Designing a minibinder against a ubiquinol-cytochrome c chaperone domain protein

A binder at this site must cover greasy side chains and glycine-rich helix surface while accommodating the charged groups around them. The target is a ubiquinol-cytochrome c chaperone domain-containing protein from Sphingomonadales, possibly just one domain of it. Everything said here about structures and outcomes comes from computation, not measurement.

Target sequence: MSFFSKIFSRDNPNAKMQPLYDAIVSEGRQLGWYEEAQVPDSLDGRFDMIAAIFSLVLIRLEKDEERGQEIAWLTEIFIQDMDGQLRQIGIGDMIVGKHVGRIIGALGGRVGAYRDALQQDADLREAIVRNIFRGEKPDDAALDILASRLSAYHAALQDRETDAIVAGQLPDSGRAA

Starting binder, with 63 residues in three helices: SYRLIMQVYIPVEHASIKVSKKDAKKAMKKAEKIVDQYENGEITEDELREKAEELVEEVEALQ

A model of the two together, with the target as the first chain:
């Protein structure tokens, strides 16, 4: 069945993915990311951490070709909730299409950087500095902790069944691995 | 609406995962052109959906 035909249903309730989205946000808000891995506890850092968890979940779901609809719904919810610029664009509605394209392309690039690092030969530390520390490299100890914890979370997602993840049952990162 | 616009870009981006970075950029640029046509009133919502589906199929054929 075409991935695309499922997405363009006029009766397309992305709300079915709200439980997983809520679990992703809850995971990205766990204090350990900020206290132990020293992610900046700022609006940008909170966004970047949620985007990182979102990316790892997407990478896990991409392995199952039947989950394209869930991926698209989840991505819609993420963009609608996390992009304050879309809510502020009301001051200049004339370029919504270009703005949306730029945001989704940038998200795709962010997800791609994590995918390359976690599944191929790319450098996870480099992806972290770019996407969580916004180019301002932290000390090596903090970077090592975050890289280790993201790698462990990625592995934990691989060990969990797809249906469980889709239902919002994410690995528990309450204690760093 | 901006949700409809997202529904063009998201499937194109997803289909681009398994193609070269050059082809992925080209695909997103084509998506932008289709969205521009819709925003300019040159095509209808139904035509937007058709063109987006055709673009996704084009991208999937590249892998």
């Amino acid at each position: 069945m075409s991935f695309f035909s499922k997405i363009f249903s006029r009766d397309n309730p992305n709300a079915k993915m709200q439980p997983l989205y809520d679990a992703i946000v809850s995971e990205g808000r766990q204090l350990g990311w900020y206290e132990e891995a020293q992610v900046p506890d700022s609006l940008d850092g909170r966004f970047d951490m949620i985007a990182a968890i979102f990316s790892l979940v997407l990478i896990r779901l991409e392995k199952d070709e039947e989950r394209g609809q869930e991926i698209a719904w989840l991505t819609e919810i993420f963009i609608q909730d996390m992009d304050g610029q879309l809510r502020q664009i009301g001051i200049g509605d004339m370029i919504v299409g270009k703005h949306v394209g730029r945001i989704i392309g940038a998200l795709g690039g962010r997800v791609g950087a994590y995918r390359d690092a976690l599944q191929q030969d790319a450098d996870l530390r480099e992806a972290i500095v770019r996407n969580i520390f916004r180019g301002e490299k932290p000390d090596d100890a903090a970077l090592d902790i975050l890289a280790s914890r993201l790698s462990a979370y990625h592995a934990a997602l691989q060990d969990r069944e797809t249906d469980a993840i889709v239902a919002g049952q994410l690995p528990d990162s309450g204690r760093a691995a | 609406s901006y949700r409809l616009i997202m529904q063009v870009y998201i499937p194109v981006e997803h289909a681009s995962i398994k193609v070269s970075k050059k082809d992925a950029k080209k695909a997103m640029k084509k998506a932008e052109k289709i969205v521009d046509q819709y925003e300019n009133g040159e095509i209808t919502e139904d035509e937007l959906r058709e063109k987006a589906e055709e673009l996704v199929e084009e991208v999937e054929a590249l892998q």

Mutations are always in the binder. Each variant is compared with the baseline, the best design up to that point, which begins as the starting binder.

1. Problem: In the binder's first helix, Tyr2 rests against target Gln80, Val96 and Val100, while Arg3 forms a salt bridge with target Glu76 and a hydrogen bond to the target's Asn12 backbone. What does Tyr2His + Arg3Gln do? Solution: The pair is predicted to be harmless, and the baseline stays. His2 only grazes target Asp83, but Gln3 hydrogen-bonds to target Glu76, so a neutral partner may serve that carboxylate adequately.

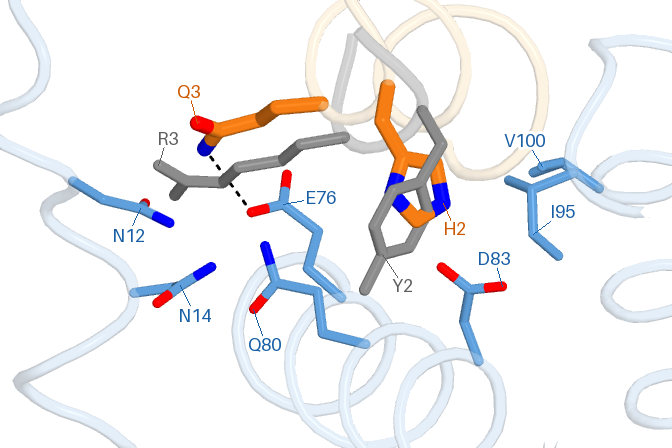
Tyr2His + Arg3Gln near target Glu76, Gln80, Asp83 and Val100, with old side chains gray, new ones orange and target residues blue. Each close-up shows one of several predicted models, with close polar atoms joined by dashes; a bond that most other predictions lack is treated as absent in the text.

2. Problem: Binder Arg3 pairs with target Glu76, and binder Glu13, farther along the helix, lies against target Ile104 and Gly108. How does Arg3Ser + Glu13Gly fare? Solution: It is predicted to be harmful and is dropped. Ser3 has no lasting contact, and Gly13 merely brushes target Ile104. Either shortening could be responsible, and glycine also tends to loosen a helix.

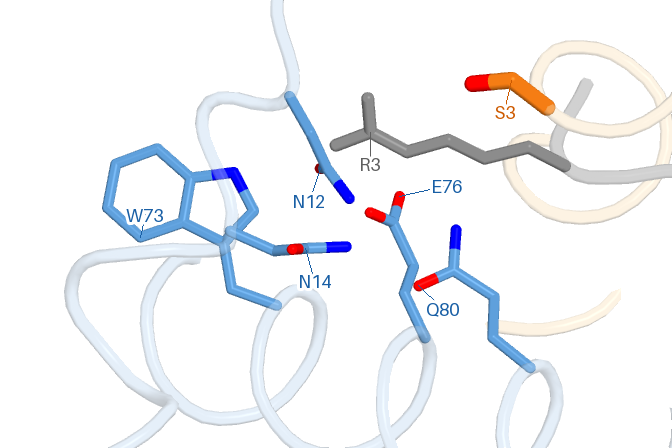
Arg3Ser beside target Asn12, Trp73 and Glu76.

3. Problem: What follows from Arg3Asn + Glu32Thr, which replaces the partner of target Glu76 and a second-helix residue touching target Lys98? Solution: The prediction is harmful, so the baseline stands. Asn3 just skims target Gln80, and Thr32 makes no consistent contact. Asparagine, one carbon shorter than glutamine, may fall short of target Glu76, though the second mutation could also contribute.

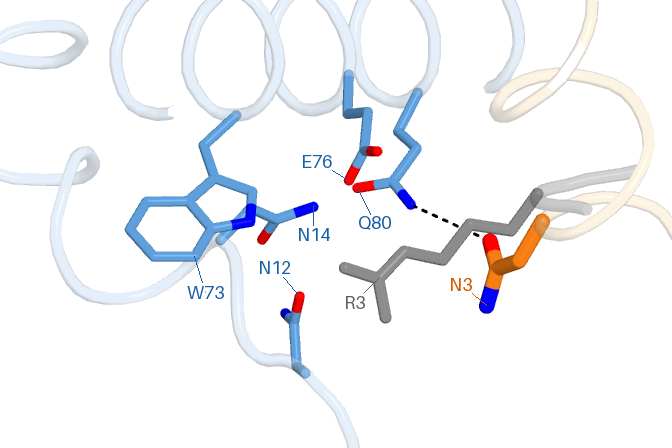
Arg3Asn beside target Asn12, Glu76 and Gln80.

4. Problem: In the binder's first helix, Pro11 touches target Phe4 and Ile7, and Ile17 touches target Glu62 and Arg115. What is the effect of Pro11Ala + Ile17Arg? Solution: This variant is predicted to be helpful and becomes the baseline. Ala11 still meets target Phe4, while Arg17 and binder Lys18 both gain salt bridges to target Glu65. Alanine probably regularizes the helix and arginine suits the acidic patch, but their contributions cannot be separated.

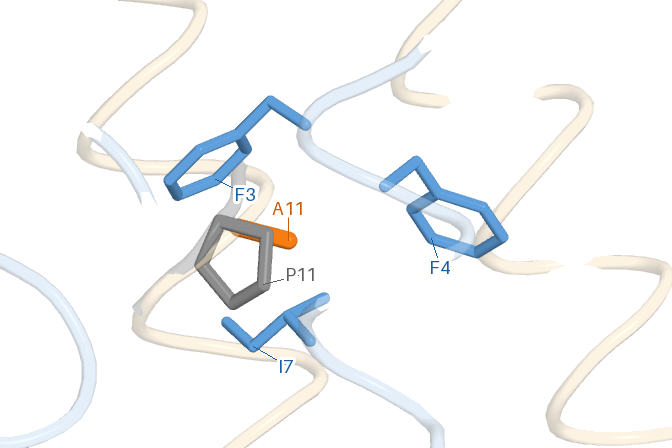
Pro11Ala beside target Phe3, Phe4 and Ile7.

5. Problem: Binder Met6 lies across target Glu76, Ile79 and Gln80, and binder Arg17 pairs with target Glu65. What happens with Met6Lys + Arg17Gly? Solution: The combination is predicted to be very harmful and is discarded. Lys6 meets target Ile79 and Val100, Gly17 hardly reaches target Arg115, and binder Lys18 also loses its salt bridge. A charge among hydrophobic groups and a missing side chain at the acidic patch are both plausible costs.

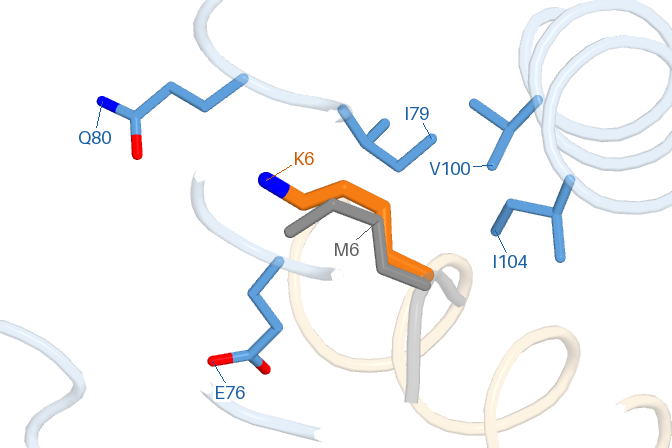
Met6Lys among target Glu76, Ile79, Gln80 and Val100.

6. Problem: Binder Arg3 engages target Glu76 and the Asn12 backbone, while Glu45, in the binder's third helix, pairs with target Arg10. How does Arg3Lys + Glu45Arg compare? Solution: A harmful effect is predicted, and neither mutation is kept. Lys3 preserves the salt bridge but not the backbone bond, binder Gln7 loses its hydrogen bond to target Glu76, and Arg45 finds no partner. A thinner hydrogen-bond network or repulsion from target Arg10 may be to blame.

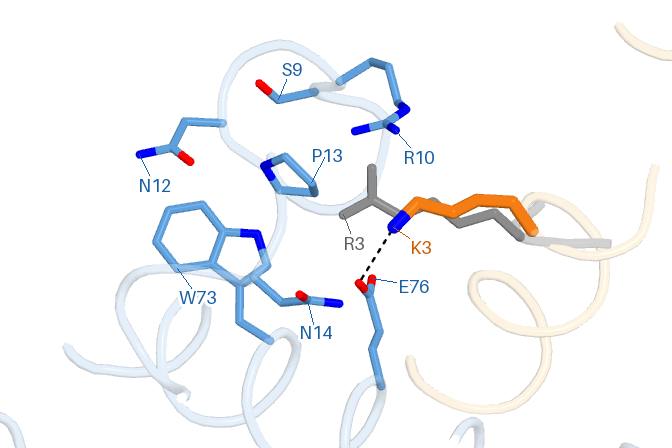
Arg3Lys near target Asn12, Asn14 and Glu76.

7. Problem: In this baseline, binder Glu32 forms a salt bridge with target Lys98, and third-helix Arg49 sits near the like charge of target Arg10. What does Glu32His + Arg49Gln bring? Solution: It is predicted to be harmful, leaving the baseline in place. His32 touches target Gly101, and Gln49 touches target Phe8. Losing the salt bridge may outweigh the relief from repulsion, though the contacts do not settle this.

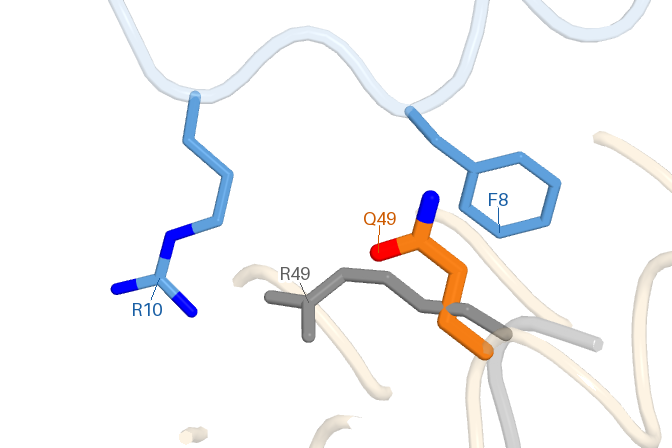
Arg49Gln beside target Phe8 and Arg10.

8. Problem: Midway along the binder's first helix, Glu13 faces target Ile104 and Gly108, and His14 touches target Phe3. What comes of Glu13Met + His14Tyr? Solution: The pair is predicted to be helpful and is carried into a new baseline. Met13 adds target Leu107 to the old contacts, and Tyr14 extends to target Gly68 and Ile71. Both probably suit this nonpolar surface, where glycines leave room for large side chains to lie close to the target's backbone.

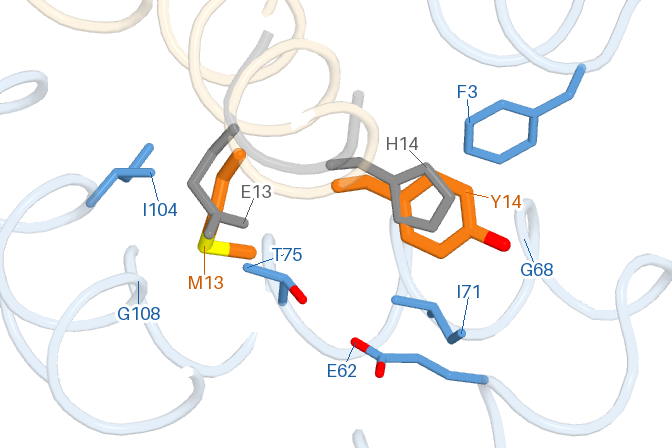
Glu13Met + His14Tyr among target Phe3, Gly68, Ile71, Ile104 and Gly108.

9. Problem: Binder Glu32 now only skims target Lys98, and third-helix Val56 rests on target Phe4. What about Glu32Lys + Val56Ala? Solution: These mutations are predicted to be harmless but are not adopted. Lys32 touches target Gly101, and Ala56 still reaches target Phe4, as binder Ala15 and Glu57 now do too. The charge reversal may be tolerated because this baseline has no salt bridge there to lose.

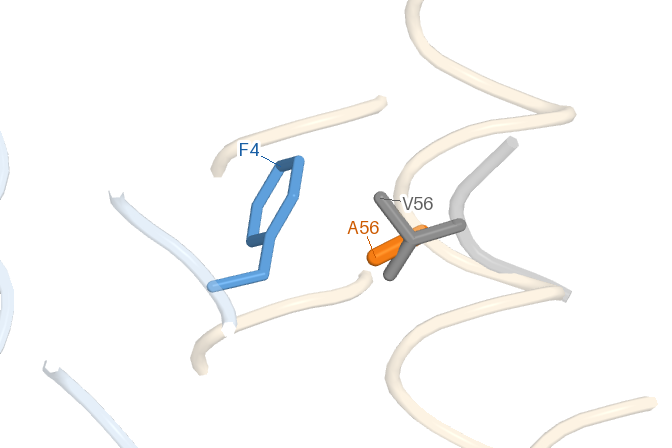
Val56Ala beside target Phe4.

10. Problem: Binder Met13 covers target Ile104, Leu107 and Gly108, while binder Tyr14 covers target Phe3, Gly68 and Ile71. How does Met13Glu + Tyr14Leu turn out? Solution: The variant is predicted to be harmful and is set aside. Glu13 gives up target Leu107, and Leu14 touches target Ile71 and Ala72 but leaves Phe3 and Gly68. The returning charge, the missing aromatic ring or both could explain it.

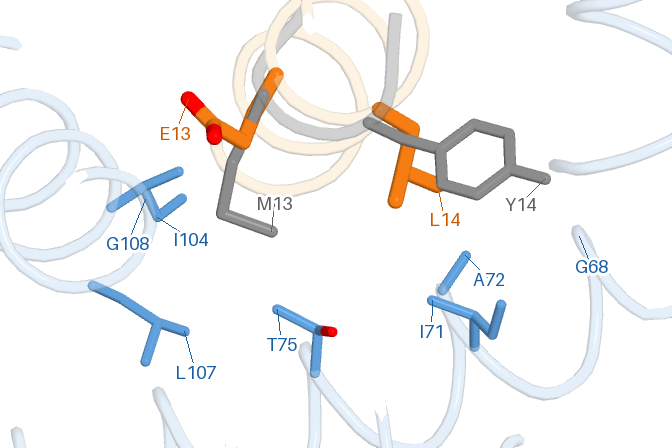
Met13Glu + Tyr14Leu among target Gly68, Ile71, Ala72, Ile104 and Leu107.

11. Problem: Binder Arg17 touches target Glu62, pairs with target Glu65 and makes a backbone hydrogen bond with target Arg115. Third-helix Glu60 has no regular contact. What does Arg17Lys + Glu60Leu change? Solution: The predicted effect is harmless, and the baseline is retained. Lys17 keeps only the contact with target Glu62, and Leu60 stays clear of the target. A long, positive side chain near the acidic patch may suffice without that particular salt bridge.

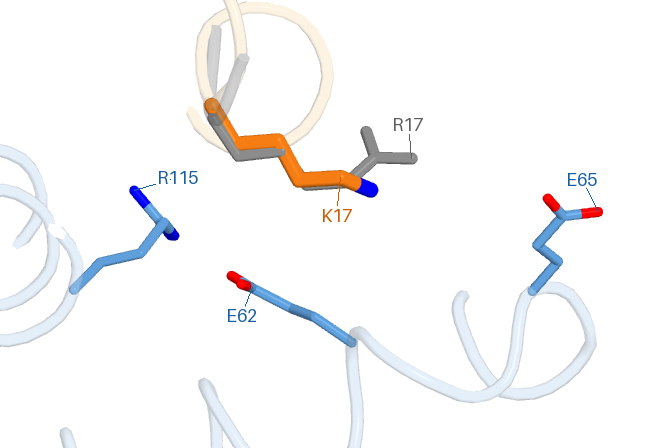
Arg17Lys near target Glu62, Glu65 and Arg115.

12. Problem: In the binder's first helix, Val8 grazes target Phe8, and Tyr14 spans target Phe3, Gly68 and Ile71. What results from Val8Ala + Tyr14Asp? Solution: Harmful is the prediction, so both are dropped. Ala8 settles against target Phe8, but Asp14 retains only target Phe3. Aspartate probably covers too little nonpolar surface, and it brings negative charge toward target Glu62 and Glu65.

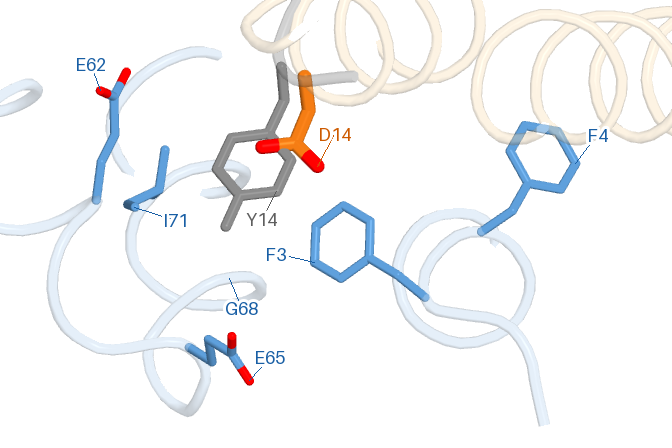
Tyr14Asp near target Phe3, Glu62, Glu65, Gly68 and Ile71.

13. Problem: Binder Ile10 nestles among target Ala72, Thr75, Glu76 and Ile104, and binder Arg17 occupies the acidic patch. How does Ile10Pro + Arg17Asn perform? Solution: It is predicted to be severely harmful and is rejected. Pro10 meets target Thr75, Ile79 and Ile104, while Asn17 hydrogen-bonds to target Glu62 and Arg115 without reaching Glu65. Proline lacks a backbone NH and may distort the main binding helix, compounding the loss of positive charge.

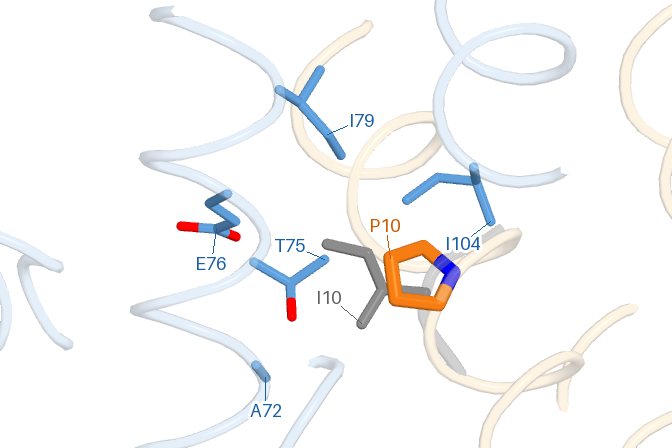
Ile10Pro among target Ala72, Thr75, Glu76, Ile79 and Ile104.

14. Problem: Binder Ala11 sits against target Phe4, and binder Arg17 reaches target Glu62 and Glu65. What does Ala11Tyr + Arg17Gly do? Solution: The pair is predicted to be very harmful and goes no further. The complex cannot be modelled reliably, so no new contacts can be described. Tyrosine might crowd the interface, but Arg17Gly also appears in variant 5 and could account for the result by itself.

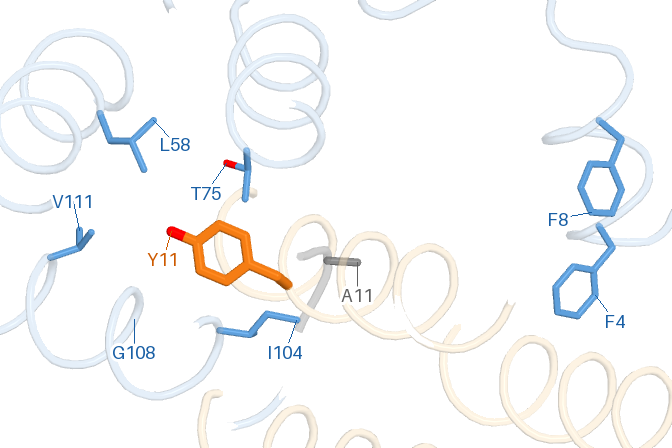
Ala11Tyr near target Phe4, Phe8, Leu58 and Thr75.

15. Problem: Binder Val8 lightly contacts target Phe8, and binder Met13 lies over target Ile104, Leu107 and Gly108. What is the outcome of Val8Ile + Met13Gln? Solution: This variant is predicted to be harmful, and the baseline holds. Ile8 rests on target Phe8, but Gln13 keeps only target Ile104. Glutamine is about as long as methionine and uncharged, which suggests that a polar tip is itself a poor match here.

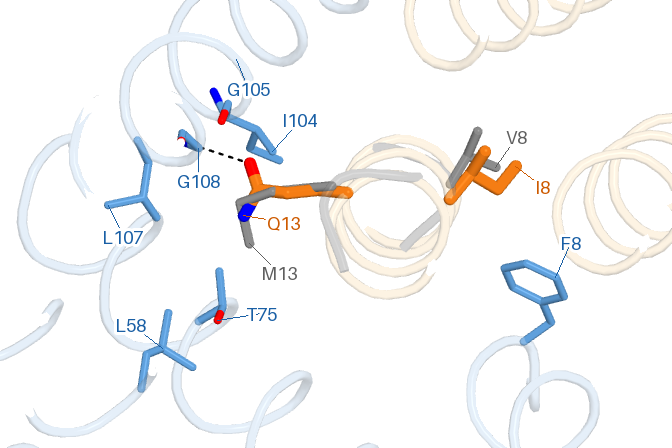
Val8Ile + Met13Gln near target Phe8, Ile104, Leu107 and Gly108.

16. Problem: What happens when Met13Gln + Arg17Gly alters the binder residues facing target Leu107 and Glu65, respectively? Solution: A strongly harmful effect is predicted, and the variant is discarded. No dependable binding arrangement emerges. Since Met13Gln is part of a milder setback in variant 15, glycine at binder position 17 probably adds much of the damage.

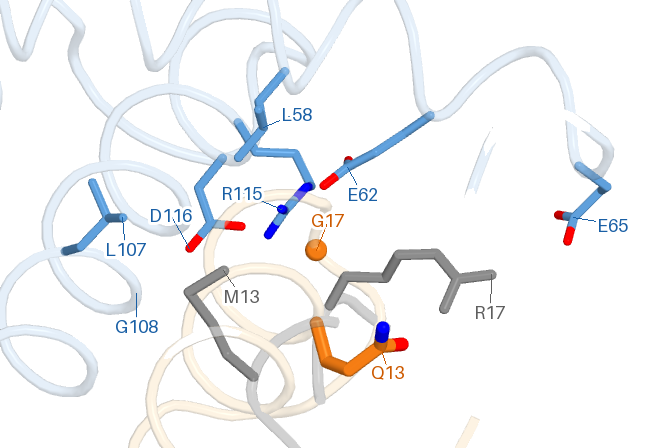
Met13Gln + Arg17Gly laid onto the baseline's pose, near target Glu62, Glu65, Leu107 and Arg115.

17. Problem: Binder Tyr14 reaches target Phe3, Gly68 and Ile71, a helical turn from Arg17 and its salt bridge to target Glu65. How does Tyr14His + Arg17Asn fare? Solution: It is predicted to be harmful and is not kept. His14 touches only target Phe3. Asn17 hydrogen-bonds to target Glu62 and Arg115, but neither it nor binder Lys18 pairs with target Glu65. The new bonds apparently cannot offset the smaller ring and lost charge pairing.

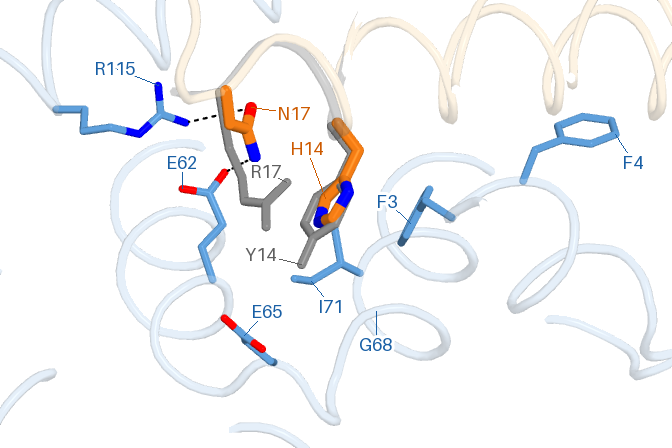
Tyr14His + Arg17Asn near target Phe3, Glu62, Glu65, Ile71 and Arg115.

18. Problem: First-helix Leu4 leans on target Phe8, while binder Glu45 has no persistent contact in this baseline. What follows from Leu4Ile + Glu45Leu? Solution: The changes are predicted to be harmless, and the baseline remains. Ile4 keeps the contact with target Phe8, and Leu45 makes none. Exchanging similar hydrophobic groups and altering an unengaged residue probably leave the interface much as it was.

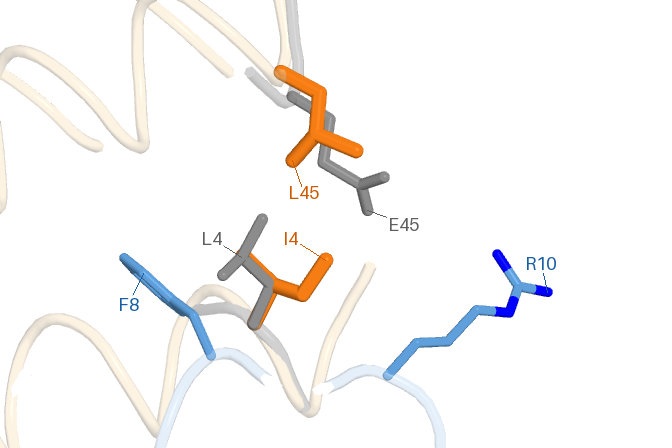
Leu4Ile + Glu45Leu near target Phe8 and Arg10.

The best design overall is variant 8, carrying Pro11Ala + Glu13Met + His14Tyr + Ile17Arg. It is predicted to be far better than the starting binder, and its interface is modelled with confidence.

Final binder: SYRLIMQVYIAVMYASRKVSKKDAKKAMKKAEKIVDQYENGEITEDELREKAEELVEEVEALQ

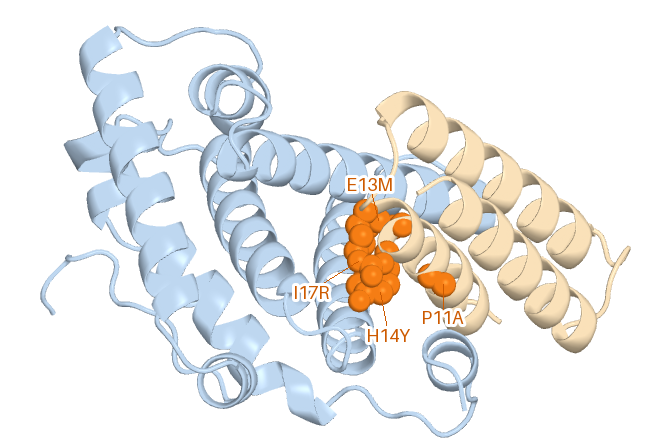
The final complex, with the target pale blue, the binder pale orange and side chains that differ from the start as orange spheres.

The predictions favor an unbroken first helix with a hydrophobic middle and polar partners at its ends. Binder Met6, Tyr9 and Ile10 cover the surface around target Ile79, Val100 and Ile104. Position 13 favors a long nonpolar side chain that reaches target Leu107, and position 14 a large aromatic one spanning target Phe3, Gly68 and Ile71. Alanine fits at position 11, against target Phe4.

At the ends, binder position 17 favors arginine or lysine near target Glu62 and Glu65. Position 3 appears best served by arginine or glutamine bonding to target Glu76. Binder positions 4, 56 and 60 tolerate the substitutions tried.

The predictions argue most strongly against variants with glycine at binder position 17, proline at 10, lysine at 6 or tyrosine at 11. They also disfavor polar side chains at 13, smaller ones at 14, and short ones at 3 or 17. Because every variant combines mutations, these preferences are inferences, firmest where a pattern recurs.